Q: The target is a peptidyl-prolyl cis-trans isomerase from Flavobacteriales, and the binder is a nanobody. Both chains are numbered sequentially from their first residue. How does the starting design sit?
Target sequence: MKKVILFTFAVFALMSCDQKVIQYPVSYSNDDFMKRSQERGKLLHQEELQWFDDYMKTSDLKFVKTSSGFWISNSGQRTASTANNGDYIEFEYQVTDLENNILYSFNDNKVQKIILGKADIVRGLQAGLQLIPEGETAKLLLPSFLAYGGYGDTQKIAPDSPIIMDVKVLKIKKH
Starting nanobody: QVQLQESGGGLVQAGGSLRLSCAASGNTSRIFSMGWYRQAPGKEREFVAAIRRSGIPSYADSVKGRFTISRDNAKNTVYLQMNSLKPEDTAVYYCASNSPSYWGQGTQVTVSS

Modelled complex:
């Protein structure tokens, strides 16, 4: 039993690793490769920042840039009990593109019930959930590196895609 | 509203080349990126390549070095040059846009051994 499972995972991992290595020129040093990768990421991010700026100019909502590098709509949090890592949280969300076309509806995603910090959710959502008080809704403008990154979700979200999430926090149970 | 029209699919021998085109029409000035996904029979759809309005491309690991995506902004058309084709590249190739998200009807690419 262990041999078959281990062999299957090893073969799959080796094929993936070999393909990734082959895709980059071997004539560049590791430092040059890292520099080009960082410059590409910077250019992607600068383009996304401009797109979010244009989005916010036409929105009725006010946005605040977070220390994590995404924007969240200002909900006027007066008494805000918010979740931290380790807390139980129930929430619902939808995903749209930057033209507000729905990619995944609230119904598609259903109500999520997780322990914050333990669930497999995108980094921007994990950080955003810690900023939304129980009972409140917020709009998150997520750069691609805080969303599905360079891989996308292999379905509706392409690699290097910024997204918008509308999030409603239903319940927080502090640990 | 955006409409996407693929062309350029067909039958080709392993090691050969094809060039796919995707022309966008409608409200195209707000398209953030365009590209291709592919789906082989009995398999899940997978990402192939995309290019942003700015010209920055992204590729799936399985096609890097063999496929090149490019864009003609004046024609609102994206091209996928597919070189060194392998039988495992056989699939229906779908053009897709992002922001807004639309899909073409697909074009068949068949690579014979």
């Amino acid at each position: 039993m262990k041999k078959v499972i281990l062999f299957t995972f090893a073969v799959f991992a080796l094929m993936s690793c070999d393909q990734k290595v082959i895709q980059y020129p071997v004539s560049y040093s590791n430092d040059d490769f890292m520099k080009r990768s960082q410059e590409r990421g910077k250019l992607l991010h600068q383009e996304e920042l401009q797109w979010f700026d244009d989005y916010m100019k036409t929105s009725d909502l006010k946005f605040v840039k977070t220390s994590s590098g995404f924007w969240i709509s200002n909900s006027g949090q007066r008494t805000a009990s918010t979740a931290n890592n380790g807390d139980y949280i129930e929430f619902e969300y939808q995903v749209t593109d930057l033209e507000n076309n729905i990619l995944y509806s609230f119904n598609d995603n259903k109500v999520q019930k997780i322990i914050l910090g333990k669930a497999d959710i995108v980094r921007g959502l994990q950080a955003g959930l810690q900023l939304i008080p129980e009972g409140e809704t917020a709009k998150l403008l997520l750069p691609s590196f805080l969303a599905y990154g360079g891989y996308g979700d292999t379905q509706k979200i392409a690699p290097d895609s910024p997204i918008i999430m509308d999030v409603k926090v239903l319940k927080i149970k502090k640990h | 509203q955006v409409q996407l029209q693929e062309s350029g699919g067909g039958l080709v021998q392993a090691g050969g080349s094809l060039r796919l085109s995707c022309a966008a029409s409608g409200n195209t000035s707000r398209i953030f990126s365009m590209g291709w996904y592919r789906q082989a029979p009995g398999k899940e759809r997978e990402f192939v390549a995309a290019i942003r309005r700015s010209g920055i491309p992204s590729y799936a690991d399985s096609v890097k070095g063999r496929f090149t995506i490019s864009r003609d902004n004046a024609k609102n058309t994206v091209y996928l040059q597919m070189n060194s084709l392998k039988p495992e590249d056989t699939a229906v190739y779908y053009c897709a846009s992002n922001s807004p998200s639309y899909w073409g009807q697909g074009t068949q690419v068949t690579v014979s051994s």

A: It uses all three CDR loops. In CDR2, Arg52 forms salt bridges with the target's Glu47 and Glu48, while its side chain also hydrogen-bonds to the backbone of Leu44 and Asp160. Nearby, Ser54 hydrogen-bonds to Glu47, and Ile56 packs on Leu43 and Leu44. In CDR1, Phe32 packs on Glu47, Trp51 and Pro162, and Arg30 pairs with Glu99. In CDR3, Ser99 rests on Trp51 and Asp97 and hydrogen-bonds to the backbone of Leu98. Every structure and verdict here is a structure prediction model's opinion of the interface, not a laboratory result. The best design at any point is the incumbent, and each step is compared with it.

Q: The first step touches all three loops: R30Y/R52H/S99H. Tighter or looser binding after these replacements?

A: Looser, by a large predicted margin, so the starting design remains the incumbent. The model settles on no dependable pose, leaving no new contacts to read. Two arginines that pair with target glutamates are gone, and the lost charge may matter, but the three replacements can't be separated.

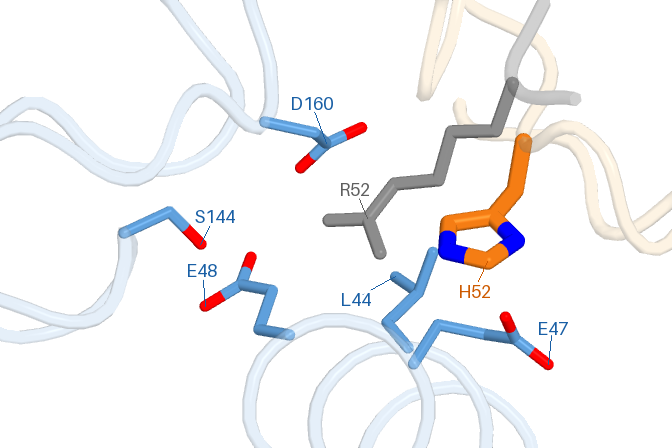
The R52H replacement near target residues Leu44, Glu47, Glu48 and Asp160, with the old side chain gray, the new one orange and the target's residues blue. These views use one predicted model apiece and draw its polar contacts as dashes; the text counts only contacts that most of the models share.

Q: Next is F32Y/R52H/S54G, one replacement in CDR1 and two in CDR2. Should I expect it to boost binding?

A: No, expect roughly no change; the incumbent stays. His52 loses the salt bridges but still hydrogen-bonds to Glu47 and to the backbone of Asp160. Tyr32 keeps Trp51 and adds Leu98, while giving up Glu47 and Pro162. Gly54 keeps only its backbone hydrogen bond to Glu47. The pose shifts, and Arg53 and Ser101 gain contacts as Tyr37 and Asn98 lose theirs. Those gains may offset the losses.

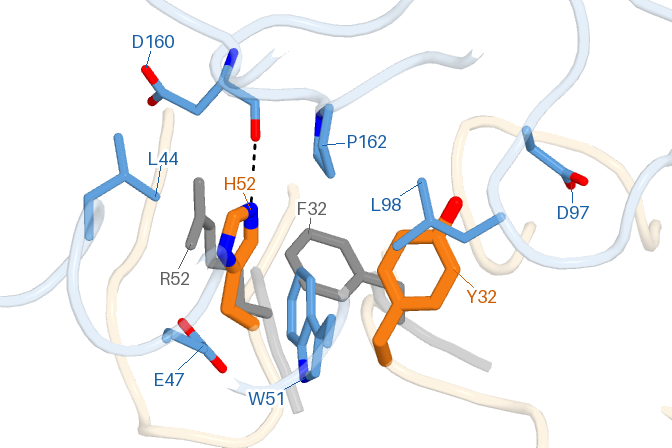
The R52H and F32Y replacements, drawn with target residues Leu44, Glu47, Trp51, Leu98, Asp160 and Pro162.

Q: Now a single replacement in CDR3, S99D. Is the binder improved by it?

A: It appears not; predicted binding worsens greatly, and the incumbent is unchanged. Ser99 sits against Trp51 and Asp97. With Asp99 the model finds no trustworthy pose. A likely reason is charge: a second acid is unwelcome beside Asp97, with Glu99 of the target also close. Since nothing else changes, the penalty belongs to this replacement.

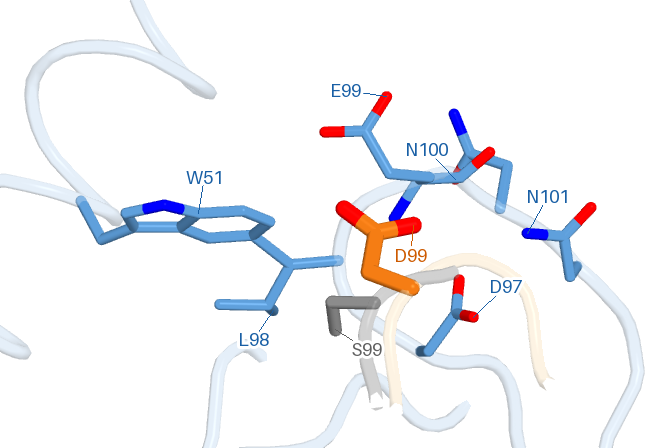
The S99D replacement laid onto the earlier design's pose, with target residues Trp51, Asp97, Leu98 and Glu99.

Q: Step four is S33N/R53W/P57T, in CDR1 and CDR2. Tighter or looser?

A: Looser, the model expects, though not drastically; the incumbent holds. Ser33 has no steady target contact, Arg53 only grazes Glu47 and Trp51, and Pro57 offers a backbone hydrogen bond to Arg40. The variant gives no reliable pose, so the contacts don't explain which replacement hurts.

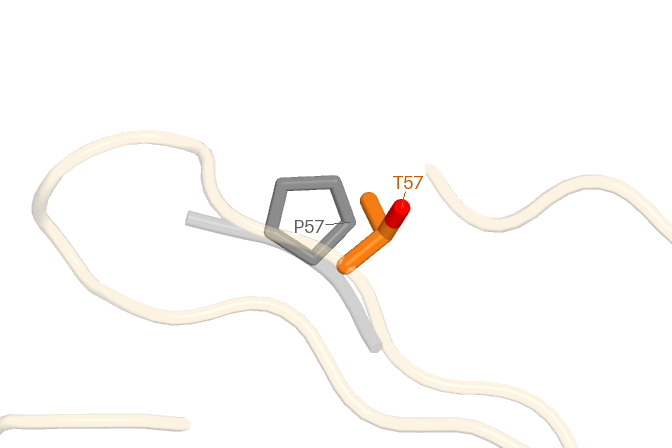
The P57T replacement, with no target residue close enough to be drawn.

Q: S33N returns, now with two CDR3 replacements: S33N/P100T/Y102H. Should I expect a boost?

A: Yes, a boost is predicted, and this design becomes the incumbent. Pro100 packs on Glu99, whereas Thr100 packs on Lys156 and hydrogen-bonds to its backbone through both its own backbone and its side chain. Asn33 and His102 make only marginal contacts, with Ser161 and Asn101. The pose shifts, and Ser99 now packs on Leu103 and Ile157 and hydrogen-bonds to Ser161 and to the backbone of Ala158. Threonine's hydrogen-bonding ability plausibly helps, but the three replacements arrive together.

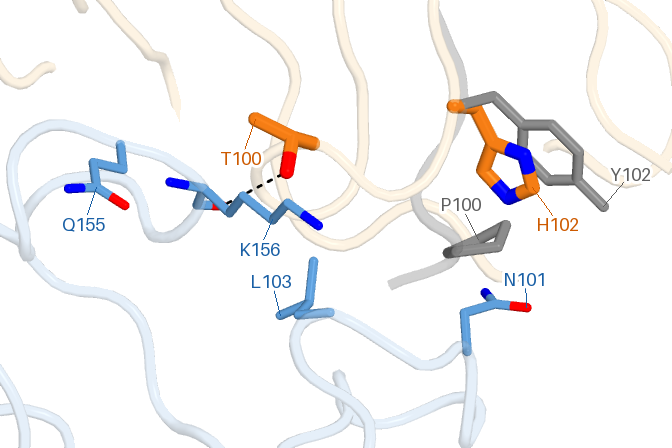
The P100T and Y102H replacements, with the old binder laid onto the new pose, near target residues Asn101, Leu103, Gln155 and Lys156.

Q: From that design, take R53S/S99L/H102Y, which puts tyrosine back at 102. Is the binder improved?

A: It appears not; binding is predicted to worsen, and the incumbent stays. Leu99 still packs on Leu103 and touches Ser161, but both of Ser99's side-chain hydrogen bonds vanish, as a purely greasy side chain would suggest. Ser53 and Tyr102 remain peripheral. Arg52, Ser54 and Asn98 also lose contacts, so the blame can't be pinned on Leu99 alone.

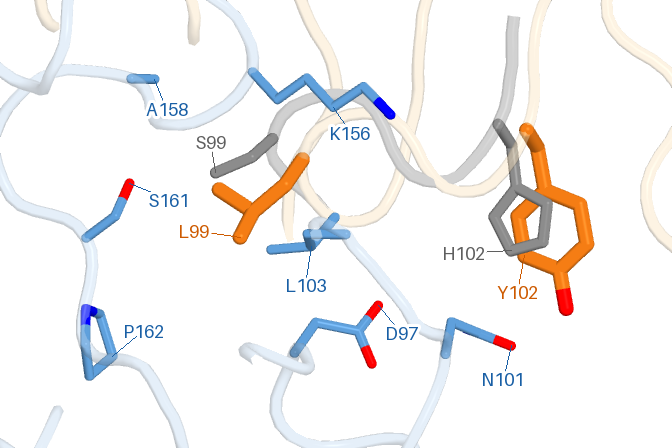
The S99L and H102Y replacements, with target residues Asn101, Leu103, Ala158 and Ser161 among those drawn.

Q: What about trimming the same position with S99G alone? Tighter or looser?

A: Looser, and by a wide predicted margin; the incumbent is kept. Gly99 has no steady target contact, so the packing on Leu103 and Ile157 and the hydrogen bonds to Ser161 and the Ala158 backbone all go. Asn98 also loses its hydrogen bond to Asp97. Glycine has no side chain to do serine's work, which probably explains the drop.

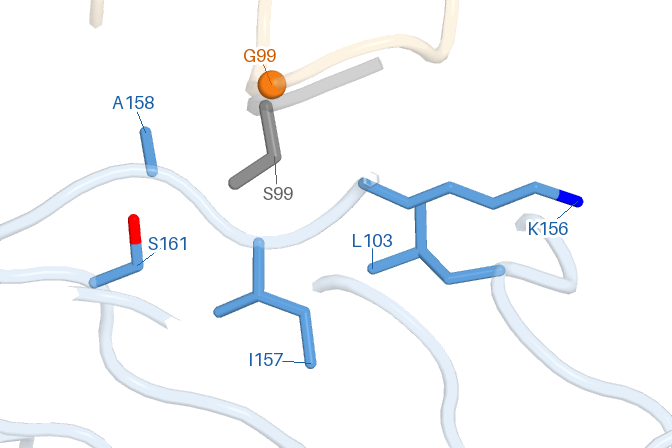
The S99G replacement, with target residues Leu103, Lys156, Ile157, Ala158 and Ser161.

Q: Now S54G/S58R/N98S, two replacements in CDR2 and one in CDR3. Should I expect a boost?

A: No, expect a steep decline; the incumbent survives. Ser54 hydrogen-bonds to Glu47, Ser58 to Arg40 and Asp160, and Asn98 to Asp97. The variant yields no dependable pose. One suspect is Arg58, whose positive charge would sit near the target's Arg40, but the step doesn't isolate it.

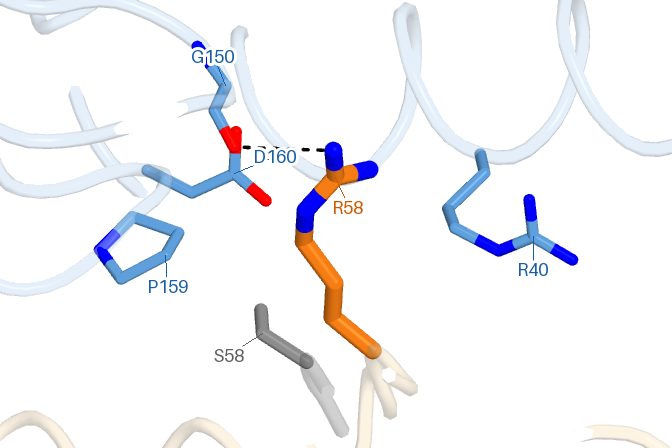
The S58R replacement, with target residues Arg40, Gly150, Pro159 and Asp160.

Q: S101A is a lone replacement in CDR3. Is the binder improved by it?

A: It appears so: the prediction favors it, and it becomes the incumbent. Ser101 hydrogen-bonds to Asp97 and packs on Asn101. Ala101 keeps the packing and drops the hydrogen bond. Meanwhile Phe32 regains Glu47, and Ser99 adds packing on Ala158. Perhaps a small nonpolar residue simply fits better here, since that hydrogen bond is evidently dispensable.

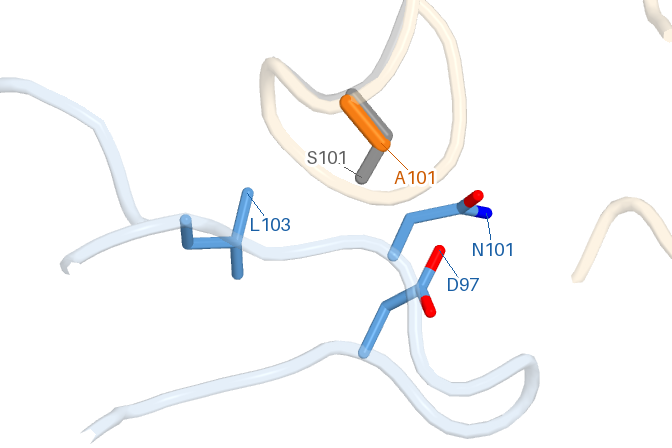
The S101A replacement, with target residues Asp97, Asn101 and Leu103.

Q: Three neighbors in CDR3 change next: S99Y/T100V/A101H. Tighter or looser?

A: Looser, with a large predicted loss, so the incumbent stands. Tyr99 packs on Asp97, Leu103 and Ser161 and reaches the backbone of Pro162, but loses Ser99's hydrogen bonds to Ser161 and the Ala158 backbone. Val100 packs on Lys156 without hydrogen bonds. His101 gains one to Asn101. The pose shifts, and Ser54's backbone lets go of Glu47. Tyrosine's bulk may be what displaces the loop, though all three replacements could contribute.

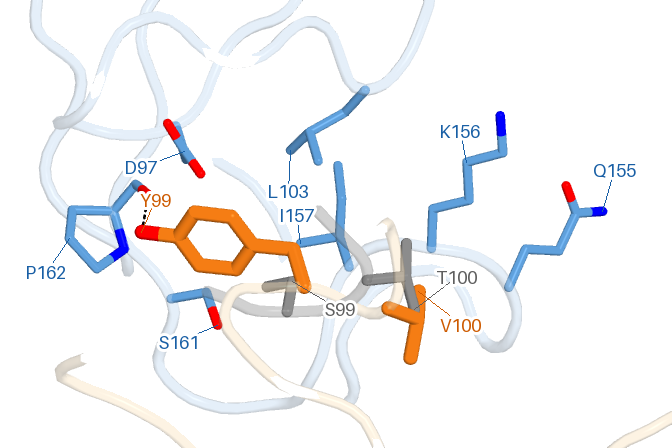
The S99Y and T100V replacements, with target residues Asp97, Leu103, Lys156, Ser161 and Pro162 among those drawn.

Q: S58N goes in alone, in CDR2. Should I expect a boost?

A: No, expect a marked decline; the incumbent remains. Asn58 keeps its packing on Pro159 and its hydrogen bond to Asp160, but loses the one to Arg40. The pose shifts and Phe32 leaves Glu47. Those losses look modest beside the size of the predicted drop, so the contacts explain it only partly.

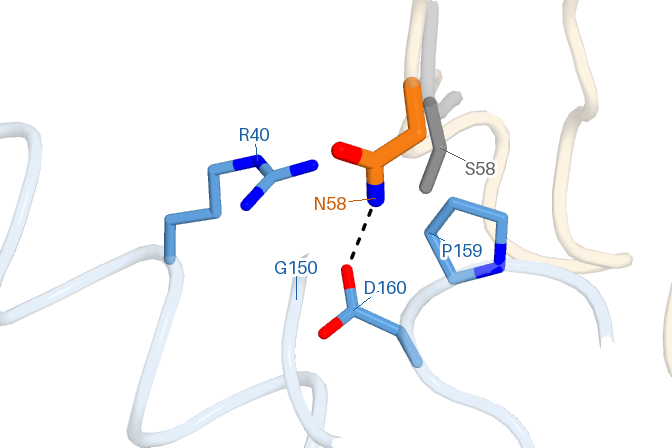
The S58N replacement made alone, with target residues Arg40, Gly150, Pro159 and Asp160.

Q: Consider S29W/R52F/S54K, spanning CDR1 and CDR2. Is the binder improved?

A: It appears not; the model foresees much weaker binding and the incumbent stays. Phe52 still packs on Leu44 and Asp160 but can't form Arg52's salt bridges with Glu47 and Glu48. Lys54 packs on Glu47 and keeps only the backbone hydrogen bond, and Trp29 merely grazes Trp51. Arg30 also loses Glu99. Missing positive charge at 52 is a reasonable suspect, not an isolated one.

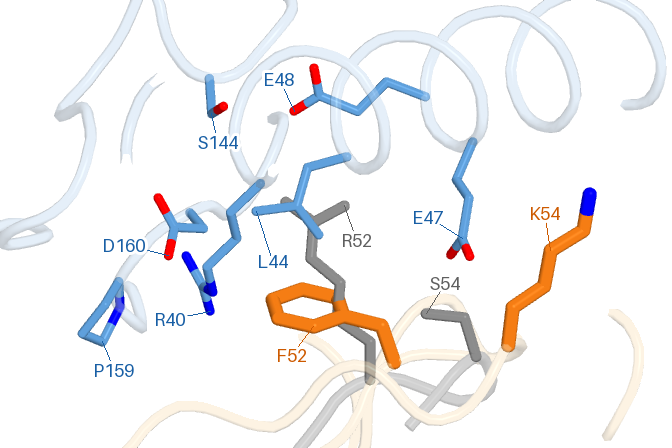
The R52F and S54K replacements, with target residues Leu44, Glu47, Glu48 and Asp160 among those drawn.

Q: R30H/F32Y/R53H changes two CDR1 residues and one in CDR2. Tighter or looser?

A: Looser, according to the prediction, and the incumbent is kept. His30 swaps Arg30's salt bridge with Glu99 for a hydrogen bond. Tyr32 also hydrogen-bonds to Glu99, but no longer packs on Glu47 or Pro162. His53 has no steady contact. Histidine usually carries less positive charge than arginine, which may weaken the pairing with Glu99.

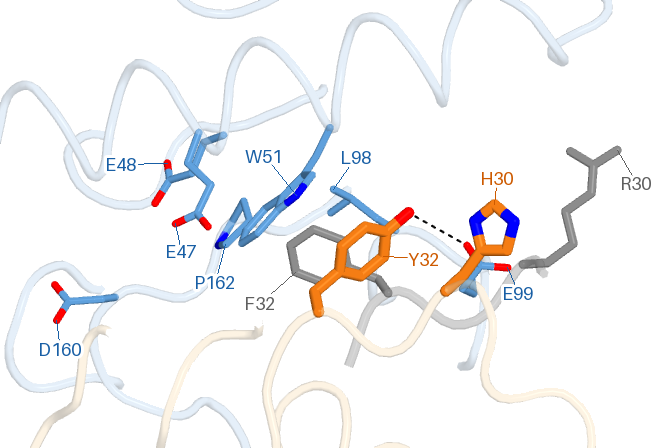
The F32Y and R30H replacements, with target residues Glu47, Trp51, Leu98, Glu99 and Pro162 among those drawn.

Q: Now R52F/I56Q in CDR2 with T100V in CDR3. Should I expect a boost?

A: No, expect a severe decline; the incumbent is untouched. No reliable pose emerges. At stake are Arg52's salt bridges, Ile56's packing on Arg40, Leu43 and Leu44, and Thr100's hydrogen bonds to the Lys156 backbone. Polar glutamine is a poor match for the two leucines, but the damage can't be divided among the three.

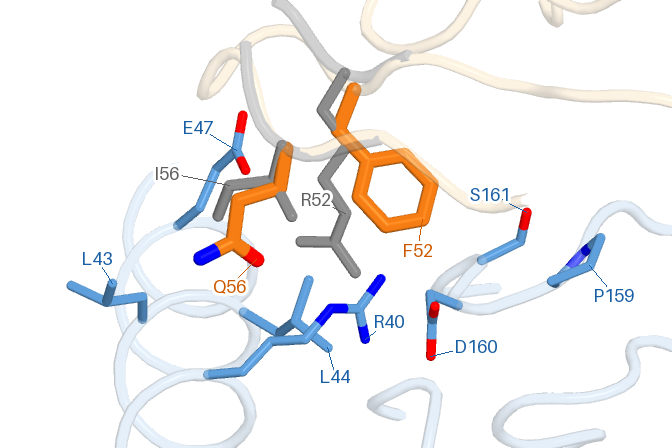
The R52F and I56Q replacements laid onto the earlier design's pose, with target residues Leu43, Leu44, Glu47 and Asp160 among those drawn.

Q: Next, F32R/S54G/T100S. Is the binder improved?

A: It appears not; predicted binding falls sharply, and the incumbent stays. Arg32 gains a salt bridge with Glu99 but loses Glu47 and Pro162. Gly54 drops the side-chain hydrogen bond to Glu47. Ser100 retains all of Thr100's contacts with Lys156. Swapping an aromatic ring for a charged chain probably costs packing, though Asn33 also loses its hydrogen bond to Ser161.

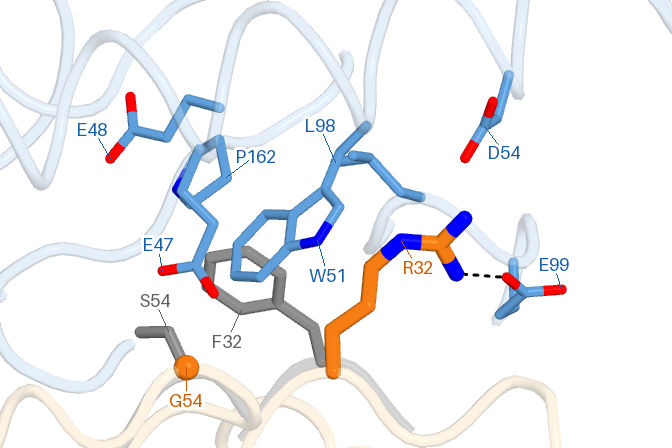
The F32R and S54G replacements, with target residues Glu47, Trp51, Leu98, Glu99 and Pro162 among those drawn.

Q: And N33T/R52Q/S99G, one replacement per loop? Tighter or looser?

A: Looser, with a large predicted drop; the incumbent holds. The pose can't be trusted, so there are no new contacts to compare. Asn33 hydrogen-bonds to Ser161, and Gln52, being neutral, can't replace Arg52's salt bridges. S99G is already damaging alone in an earlier incumbent, so it may account for much of this.

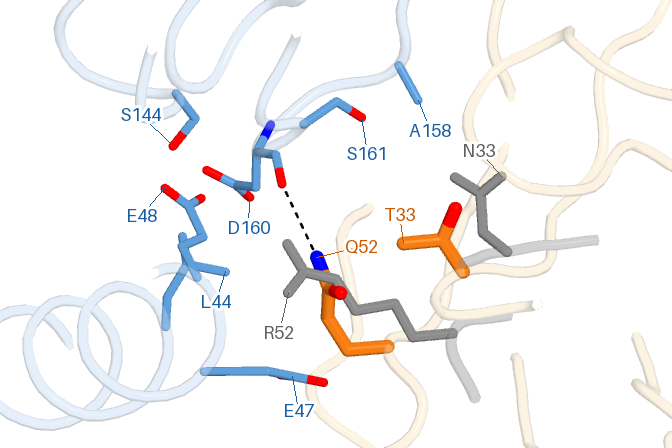
The R52Q and N33T replacements, with target residues Leu44, Glu47, Glu48, Asp160 and Ser161 among those drawn.

Q: R52N/P57R/S58T stays within CDR2. Should I expect a boost?

A: No, expect a heavy loss; the incumbent remains. Again no firm pose appears. Asn52 is short and neutral where Arg52 pairs with two glutamates, and Arg57 brings positive charge toward Arg40. Either could hurt, as could Thr58, and nothing here separates them.

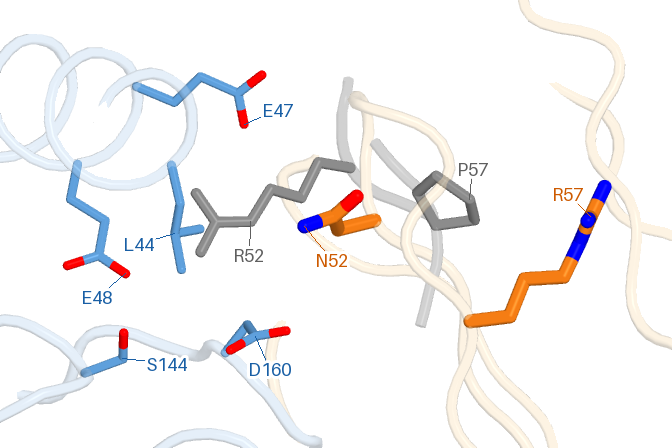
The R52N and P57R replacements, with target residues Leu44, Glu47, Glu48 and Asp160 among those drawn.

Q: Now T28I/R53W/S58N, which repeats S58N in company. Is the binder improved?

A: It appears so: tighter binding is predicted, and this becomes the incumbent. Trp53 packs on Trp51, where Arg53 only grazes it; aromatic against aromatic is a plausible gain. Asn58 keeps Asp160 and Pro159, loses Arg40 and hydrogen-bonds to the Gly150 backbone. Ile28 has no steady contact. The pose shifts, and Arg30 trades Glu99 for a salt bridge with Asp54. S58N alone does badly, so its partners or the new pose seem to matter.

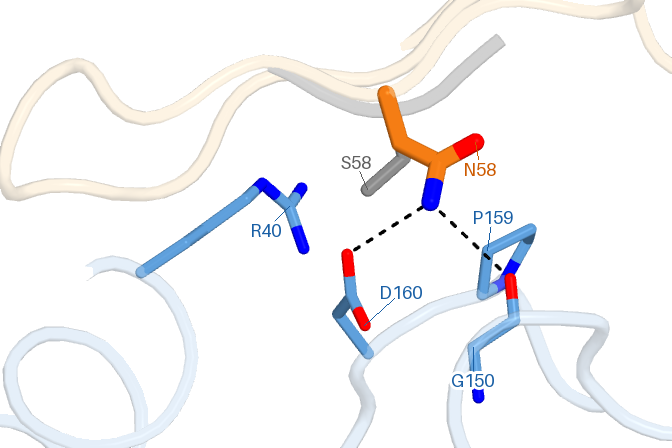
The S58N replacement made alongside T28I and R53W, with target residues Arg40, Gly150, Pro159 and Asp160.

Q: Which design is best overall?

A: That one. It carries T28I, S33N, R53W, S58N, P100T, S101A and Y102H, and its predicted binding is far stronger than the starting design's.
Final nanobody: QVQLQESGGGLVQAGGSLRLSCAASGNISRIFNMGWYRQAPGKEREFVAAIRWSGIPNYADSVKGRFTISRDNAKNTVYLQMNSLKPEDTAVYYCASNSTAHWGQGTQVTVSS

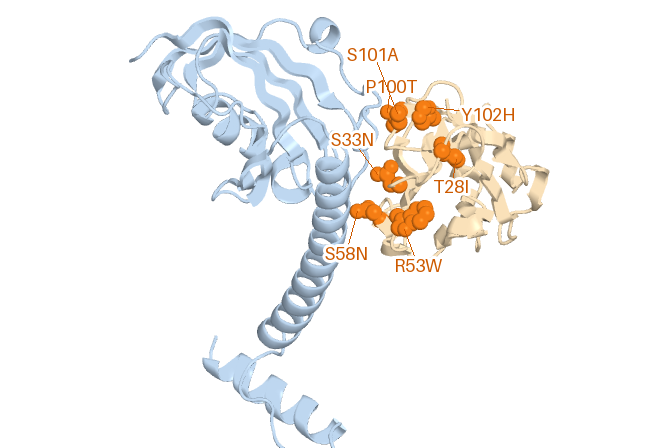
The whole final complex, with the target pale blue, the binder pale orange and the side chains that differ from the start shown as orange spheres.

Q: So what does this target want from a binder?

A: The predictions favor a small hydroxyl at 99. Ser99 fits among Leu103, Ile157, Ala158 and Ser161, and both aspartate and glycine fail there on their own; larger side chains fail only in company.

They also favor positive charge facing the acidic helix. Arg52 meets Glu47 and Glu48, and no replacement there beats it, though none is tested alone and histidine once breaks even in a group. Arg30 can pair with Glu99 or Asp54.

Around that charge, keep an aromatic at 32 against Trp51, with phenylalanine the safest choice, a greasy Ile56 over Leu43 and Leu44, and Ser54 on Glu47. The evidence for these comes from grouped replacements.

In CDR3, Thr100 suits the Lys156 backbone, and alanine at 101 is favored by a clean single test. Trp53 looks useful against Trp51, but only in its final company, since an earlier group containing it does worse. Asn58 likewise depends on context.

Avoid acid or missing side chains at 99, and be wary of losing the charge at 52 or adding positive charge near Arg40.